The target is an IS200/IS605 family transposase from Spirosomataceae.

Target sequence: MANTYRKVYLHLVFAVKNRNALLDNKWRADLFKYISKTLTNRGHFTLAVNGYHDHIHIFFDYNGKELIEEVVREIKKTSSNYIKERELTSAKFEWQSGYGVFSHGFRERDAIIKYIVNQEAHHSGRSFRNEYLSLLKSFEVDFKDEYVFDFISDK

Starting minibinder sequence: MTKEELEEVFKNYDSDLKDLFLELAEEGKVELDSVEPIDDNRVTIFFTNGQSFIARKKTKEDQ

A model of the two together, with the target as the first chain:
């Protein structure tokens, strides 16, 4: 619609199944570019995509024209196929079931982009588990340890 | 240098993220990889670490 104005920033986080360190730094950046293109082709506006050997962060301006679950499903499906078709891993590649999604305001946009760009540096001394628990706490998300543990446990 | 290459791109394209990514390039956090067209008025700017964002062609009034 010509007179619809929207700024809805979403930060998605999800991990490789069993926290396997399968996102090799030799091809990880190409995967992130592919994910960015997927989002752009669906009419979203990609702001940052980065991650580490076992998880990914995606930050984008959400277009509001499809369900969040549909966006996540498409990203997981196409990125998984990208990895499999190119035989980028020797072990079987799968994303962990589930995801975190967190909204941010415009004033937080640049800080979140910087945070995501610096993932390599952040994880030189900080695990994904600690990072994800901090996100849940900062958004006051209630969780049961037994369910979150399967998603965030180090292998 | 990647900052200088990025500054050259911003002579013809604009984005709300310009100043942020120039800062990141100065700090060595991003490096320009390619500029790929989306349509007649928009491009995607890609960085070697996999980051990207959309920029729009400047109009003559902007130049």
């Amino acid at each position: 619609m010509a007179n619809t104005y929207r700024k809805v920033y979403l930060h998605l986080v999800f991990a490789v199944k069993n926290r396997n360190a399968l996102l090799d730094n030799k091809w990880r950046a190409d995967l992130f570019k592919y994910i960015s293109k997927t989002l752009t082709n669906r009419g979203h506006f990609t702001l940052a995509v980065n991650g580490y050997h076992d998880h990914i962060h995606i930050f984008f301006d959400y277009n509001g024209k499809e369900l969040i679950e549909e966006v996540v499903r498409e990203i997981k499906k196409t990125s998984s196929n990208y990895i499999k078709e190119r035989e980028l891993t020797s072990a079987k590649f799968e994303w962990q079931s589930g995801y975190g999604v967190f909204s941010h305001g415009f004033r937080e946009r640049d800080a979140i982009i910087k945070y995501i760009v610096n993932q390599e540096a952040h994880h030189s001394g900080r695990s994904f588990r600690n990072e994800y628990l901090s996100l849940l706490k900062s958004f006051e998300v209630d969780f049961k340890d037994e369910y979150v543990f399967d998603f965030i446990s180090d292998k | 240098m990647t900052k200088e290459e990025l500054e050259e791109v911003f002579k013809n394209y604009d984005s709300d993220l310009k100043d942020l990514f120039l800062e990141l390039a100065e700090e060595g956090k991003v490096e320009l990889d390619s500029v790929e067209p989306i349509d007649d008025n928009r491009v995607t700017i890609f960085f070697t670490n996999g980051q990207s964002f959309i920029a729009r062609k400047k109009t003559k009034e902007d130049q």

Every structure and outcome here comes from a structural model, so each is a plausible but untested prediction.

In the first round, the binder changes leucine 17 to isoleucine and threonine 44 to serine. Leu17, in a loop, rests against target Arg109 and Ile113, while Thr44, in strand 2, has no lasting contact. How would you characterise the effect on binding?

Prediction: Neutral, with binding essentially unaltered. Ile17 keeps the same partners, probably because it is similarly sized and hydrophobic, and Ser44 stays uninvolved. The starting design remains the current lead.

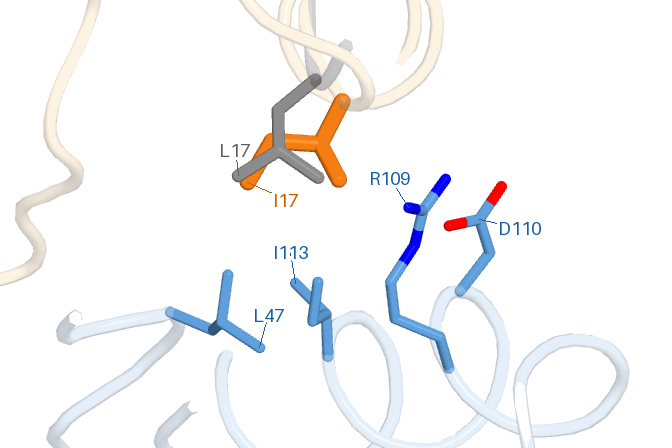
Leucine 17 to isoleucine beside target Leu47, Arg109, Asp110 and Ile113, with the old side chain gray, the new one orange and target residues blue. These views use one predicted model apiece and draw its polar contacts as dashes; a bond that most other predictions lack is treated as absent in the text.

Should we expect a boost from leucine 17 to tyrosine with phenylalanine 47 to tyrosine? Binder Phe47, in strand 2, only grazes target Lys33.

Prediction: No, expect a steep decline. The model finds no convincing bound arrangement. A bulky ring may not fit where Leu17 sat, though either replacement could be responsible.

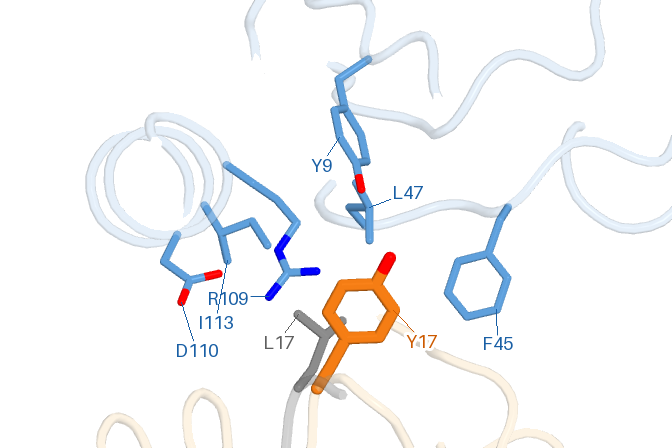
Leucine 17 to tyrosine among target Tyr9, Phe45, Leu47, Arg109 and Ile113.

How is binding affected by glycine 50 to alanine? This strand 3 residue brushes target Ala29, Phe32, Lys33 and Val49.

Prediction: It isn't, really, and the current lead stays. Ala50 nestles against target Phe32, Lys33 and Val49 and forms a backbone hydrogen bond with Val49. Lost contacts at binder Phe46 and Ser52 may cancel that gain.

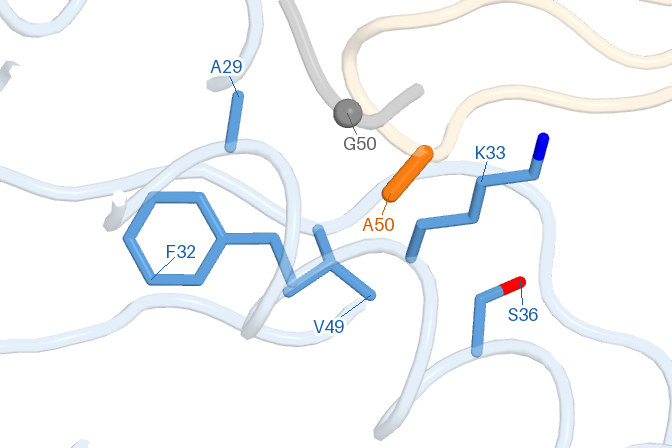
Glycine 50 to alanine near target Ala29, Phe32, Lys33, Ser36 and Val49.

Would phenylalanine 21 to tyrosine with lysine 29 to valine hurt binding? Phe21, in helix 2, leans on target Ile113, and the loop residue Lys29 hydrogen-bonds to target Asn118.

Prediction: No, it should help greatly, and this becomes the current lead. Tyr21 keeps the Ile113 contact and adds a hydrogen bond to the backbone of target Leu47, while Val29 only skims the surface. The added hydroxyl is a plausible, though not isolated, cause.

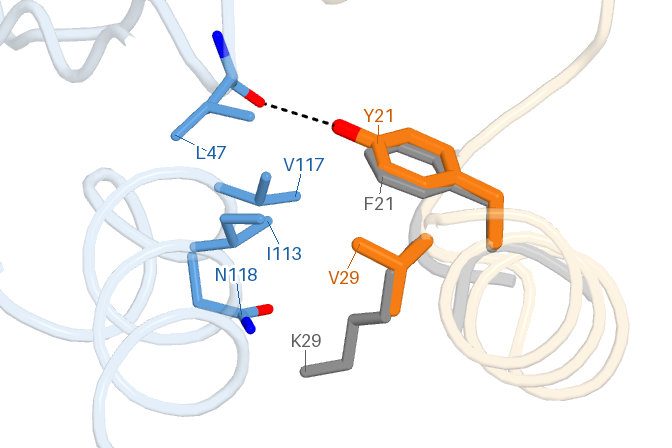
Phenylalanine 21 to tyrosine and lysine 29 to valine, with target Leu47, Ile113, Val117 and Asn118.

Could aspartate 16 to valine with phenylalanine 46 to valine cost the binder some grip? Asp16, in a loop, hydrogen-bonds through its backbone to target Arg109. Phe46, in strand 2, lies against target Lys33 and Lys37.

Prediction: Yes, the grip loosens sharply. Val16 keeps the backbone bond, but Val46 reaches only Lys33, and binder Glu36 loses its salt bridge to Lys37. A broad ring probably covers the lysines' hydrocarbon stems better.

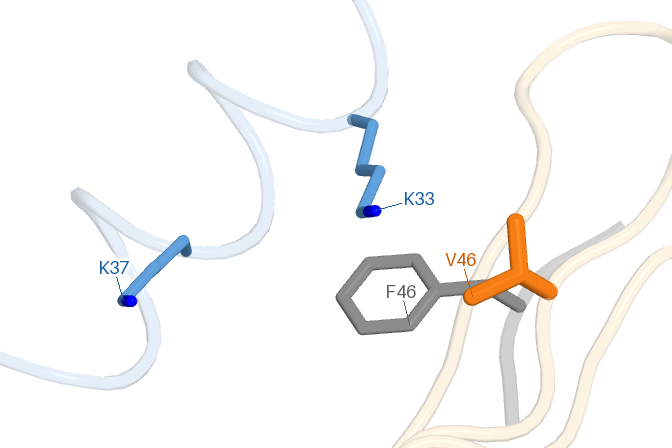
Phenylalanine 46 to valine beside target Lys33 and Lys37.

How would you characterise the effect of tyrosine 21 to phenylalanine with valine 29 to alanine? Tyr21 touches target Ile113 and bonds to Leu47, while Val29 grazes target Val117 and Asn118.

Prediction: Strongly unfavourable, as binding suffers. Ala29 makes the same faint contacts, whereas Phe21 loses the hydrogen bond. This strengthens the case for the hydroxyl, although position 29 has again changed too.

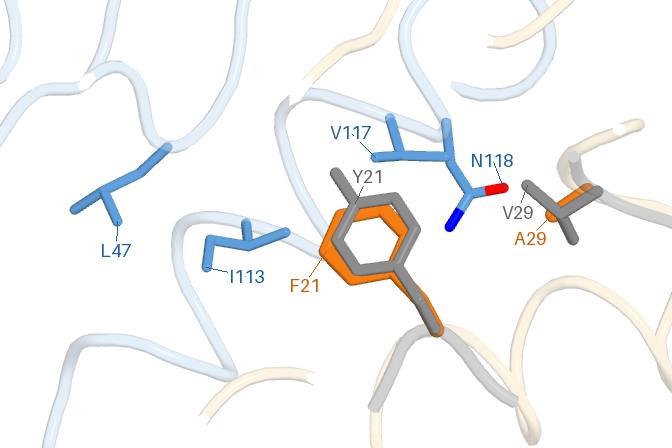
Tyrosine 21 to phenylalanine and valine 29 to alanine, with target Leu47, Ile113, Val117 and Asn118.

Should we expect a boost from leucine 17 to glycine, glutamate 36 to phenylalanine and asparagine 49 to leucine? Leu17 meets target Arg109 and Ile113, and Glu36, in strand 1, pairs with target Lys37. The loop residue Asn49 brushes target Ala29, Phe32 and Val117.

Prediction: No, expect a severe decline. No reliable complex emerges. Removing both a hydrophobic anchor and a charge pair could explain it, but the blame cannot be divided.

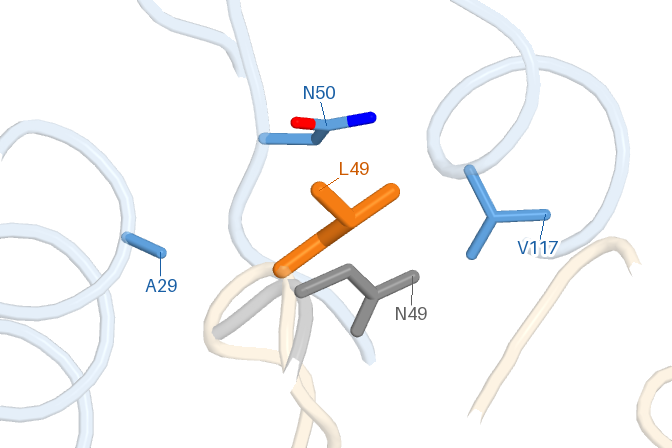
Asparagine 49 to leucine near target Ala29, Asn50 and Val117.

How is binding affected by isoleucine 54 to threonine? Ile54, in strand 3, sits against target Phe45.

Prediction: Negatively, so the current lead stays. Thr54 still touches Phe45 and gains hydrogen bonding to the backbone of target Thr46. These contacts do not explain the decline.

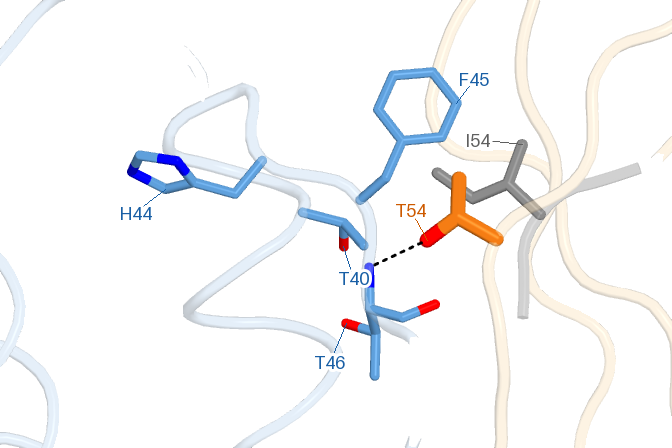
Isoleucine 54 to threonine beside target Thr40, His44, Phe45 and Thr46.

Would leucine 20 to lysine with asparagine 49 to valine hurt binding? Leu20, in helix 2, fits against target Asp110, Ile113 and Lys114, while Asn49 makes only glancing contacts.

Prediction: Yes, it should hurt badly. The model cannot place the binder with confidence. A positive charge beside Ile113 and Lys114 may be unwelcome, though Val49 could also contribute.

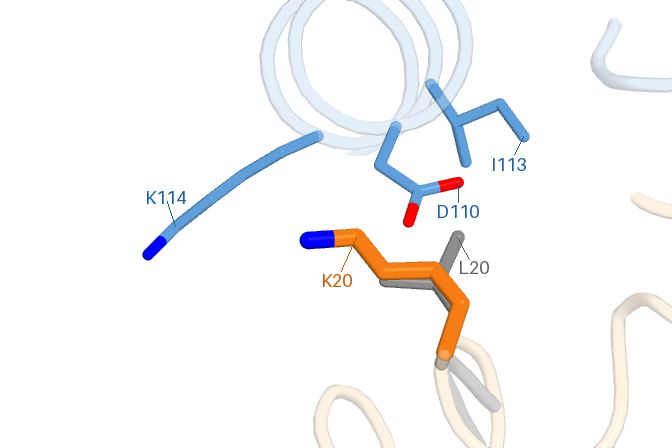
Leucine 20 to lysine against target Asp110, Ile113 and Lys114.

Could glutamate 23 to arginine, aspartate 33 to glutamate and glutamate 36 to arginine cost some grip? Glu23 in helix 2, and Asp33 and Glu36 in strand 1, form salt bridges with target Lys114, Lys33 and Lys37 respectively.

Prediction: Yes, the grip loosens. Glu33 preserves its bridge, but both arginines forfeit theirs, and binder Tyr21 loses its hydrogen bond. The target's lysines probably prefer acidic partners.

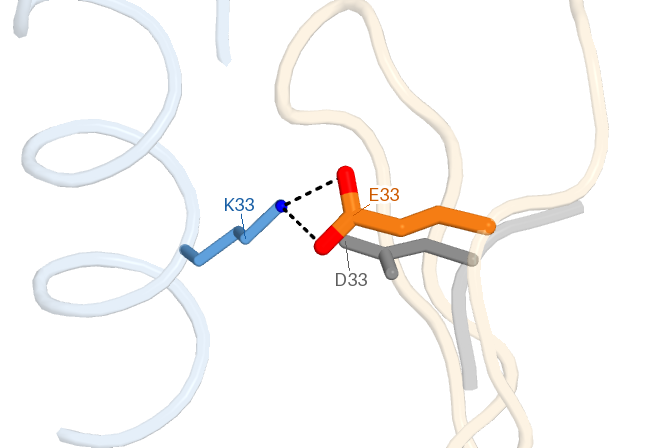
Aspartate 33 to glutamate beside target Lys33.

How would you characterise the effect of leucine 17 to isoleucine, glutamine 51 to valine and isoleucine 54 to threonine? Leu17 touches target Arg109 and Ile113, and Ile54 touches target Phe45. Gln51, in strand 3, meets target Val117 and hydrogen-bonds to the backbone of target Val49.

Prediction: Favourable, as binding improves, making this the current lead. Ile17 also reaches target Leu47, Val51 rests on target Asn50 and Val117, and Thr54 hydrogen-bonds with target Thr46. Neither Ile17 nor Thr54 helped earlier, so the gain may come from Val51 or from the combination.

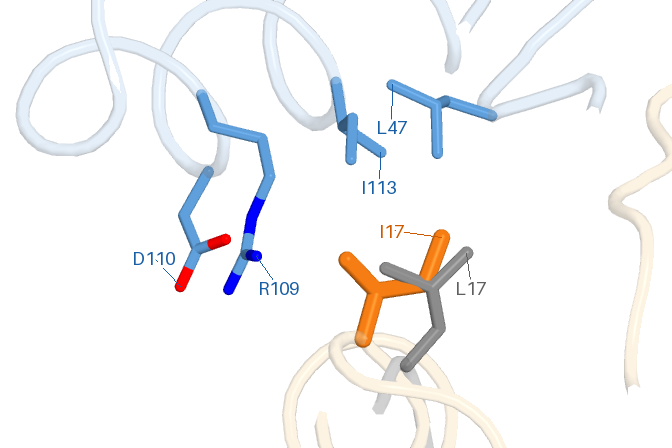
Leucine 17 to isoleucine with target Leu47, Arg109, Asp110 and Ile113.

Should we expect a boost from arginine 42 to alanine with serine 52 to tyrosine? Arg42, in strand 2, lies on target Phe45 and hydrogen-bonds to the backbone at target Thr40 and His44. Ser52, in strand 3, hydrogen-bonds to target Ser36.

Prediction: No, expect a large decline. Ala42 loses those contacts. Tyr52 presses on target Lys33 and Ser36 and bonds to the latter's backbone, but binder Phe53 and Thr54 lose contacts, suggesting that its bulk displaces the strand.

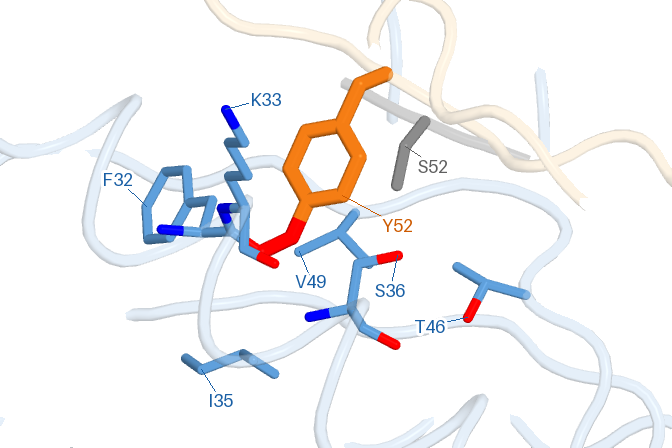
Serine 52 to tyrosine among target Phe32, Lys33, Ser36, Thr46 and Val49.

How is binding affected by isoleucine 38 to valine? Ile38, in strand 1, touches target Thr40.

Prediction: Positively, and this becomes the current lead. Val38 keeps that contact, and binder Thr54 now reaches Thr40 too, while giving up some hydrogen bonding to target Thr46. The shorter side chain may let the sheet settle more comfortably.

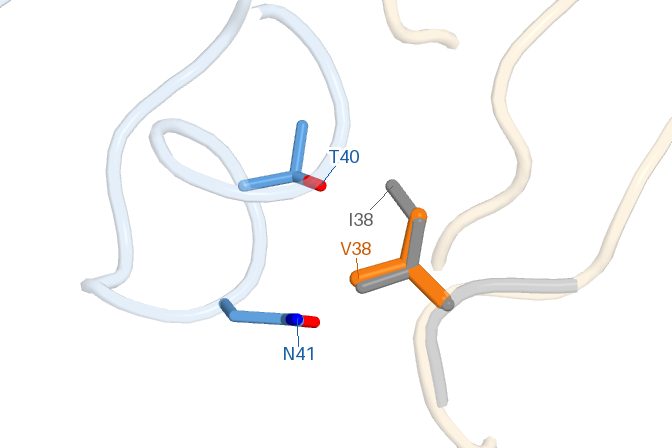
Isoleucine 38 to valine beside target Thr40 and Asn41.

Would glutamate 23 to glutamine, leucine 24 to histidine and serine 52 to leucine hurt binding? Glu23 pairs with target Lys114, its helix neighbour Leu24 touches target Val117, and Ser52 bonds to target Ser36.

Prediction: Yes, it should hurt considerably. Gln23 loses the salt bridge, and His24 touches Lys114 and Val117. Leu52 meets target Phe32, Lys33, Ser36 and Val49 but cannot bond to Ser36 as serine did. The added packing apparently fails to repay the lost polar pairings.

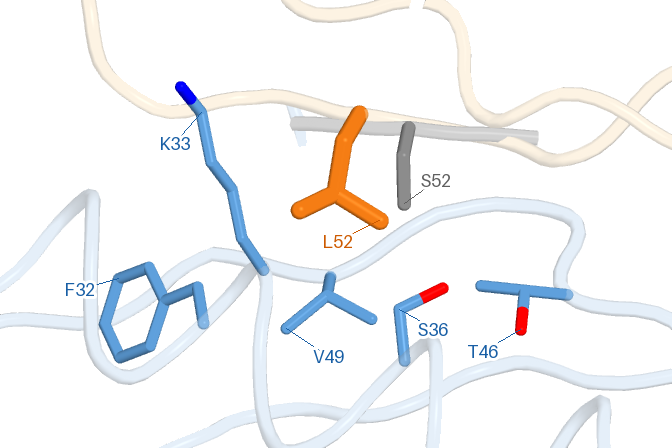
Serine 52 to leucine among target Phe32, Lys33, Ser36, Thr46 and Val49.

Could aspartate 33 to lysine with serine 52 to isoleucine cost some grip? These residues pair with target Lys33 and Ser36 respectively.

Prediction: Yes, the grip loosens markedly. The binder's new lysine finds no partner, and Ile52 trades the Ser36 bond for contacts with target Phe32, Lys33 and Val49. Every larger residue tried at 52 accompanies a steep fall, suggesting a preference for serine, though none is tested alone.

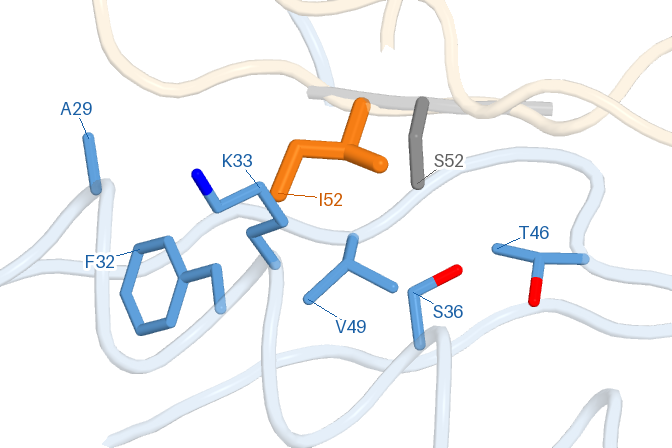
Serine 52 to isoleucine near target Phe32, Lys33, Ser36, Thr46 and Val49.

How would you characterise the effect of aspartate 14 to histidine with leucine 20 to isoleucine? The loop residue Asp14 has no lasting contact, while Leu20 meets target Asp110, Ile113 and Lys114.

Prediction: Favourable, as binding improves, giving a new current lead. His14 stays uninvolved and Ile20 keeps the same partners. Binder Glu27 gains a salt bridge to Lys114 and binder Arg56 reaches target Phe45, so the benefit may be indirect.

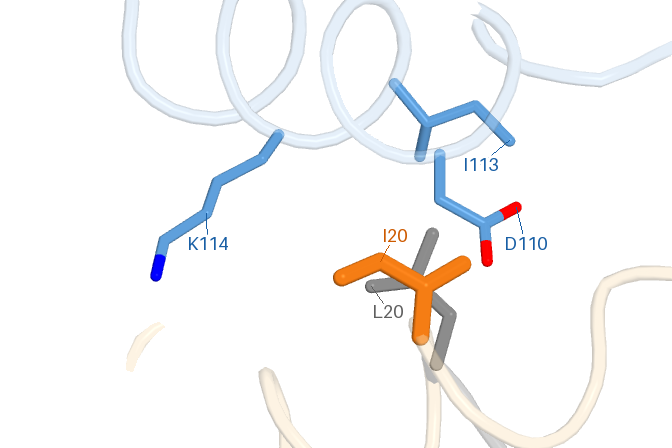
Leucine 20 to isoleucine against target Asp110, Ile113 and Lys114.

Should we expect a boost from glutamate 27 to glutamine, arginine 42 to isoleucine and phenylalanine 47 to lysine? Glu27, in helix 2, pairs with target Lys114, Arg42 engages target Thr40, His44 and Phe45, and Phe47 grazes target Lys33.

Prediction: No, expect a decline, so the current lead stays. None of the new residues holds a steady contact, and binder Phe46 leaves target Lys33 and Lys37. Losing glutamate's charge and arginine's reach probably contributes.

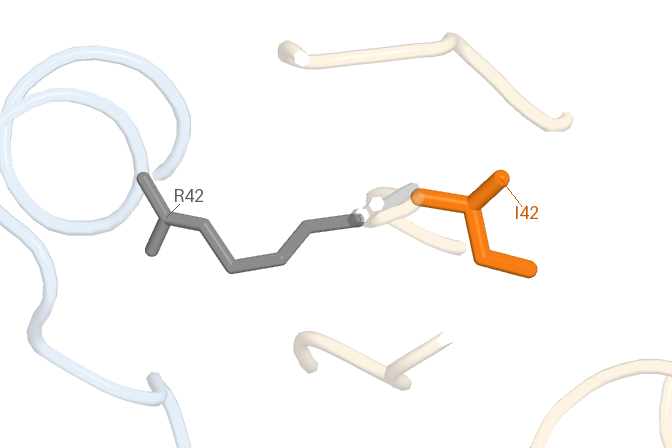
Arginine 42 to isoleucine, with the old binder laid onto the new pose and no target residue near enough to draw.

The best design is the one that introduced His14 and Ile20, and it also carries Ile17, Tyr21, Val29, Val38, Val51 and Thr54. It is predicted to bind far better than the starting design, with a confidently modelled interface.

Final sequence: MTKEELEEVFKNYHSDIKDIYLELAEEGVVELDSVEPVDDNRVTIFFTNGVSFTARKKTKEDQ

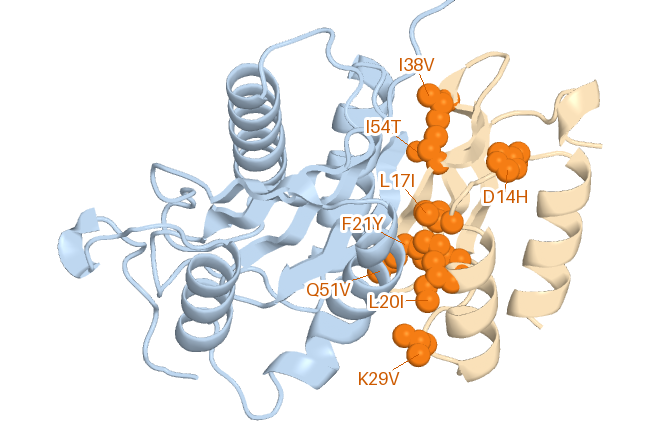
The final complex, with the target pale blue, the binder pale orange and side chains that differ from the start as orange spheres.

Against this target, the predictions favour aliphatic side chains at binder positions 17, 20 and 24, covering target Leu47, Ile113 and Val117. They favour tyrosine at 21, whose hydroxyl reaches the backbone of target Leu47, and acidic residues at 23, 27, 33 and 36, facing target Lys114, Lys33 and Lys37.

Along the binder's sheet, they favour valine at 38, a long hydrogen-bonding arginine at 42, a broad ring at 46 and a small polar serine at 52. Threonine at 54 belongs to a favoured design only in company with Ile17 and Val51.

The predictions discourage tyrosine or glycine at 17, lysine at 20, bulk at 52, and neutralising or reversing the acids that face the target's lysines, although these warnings all come from combined replacements.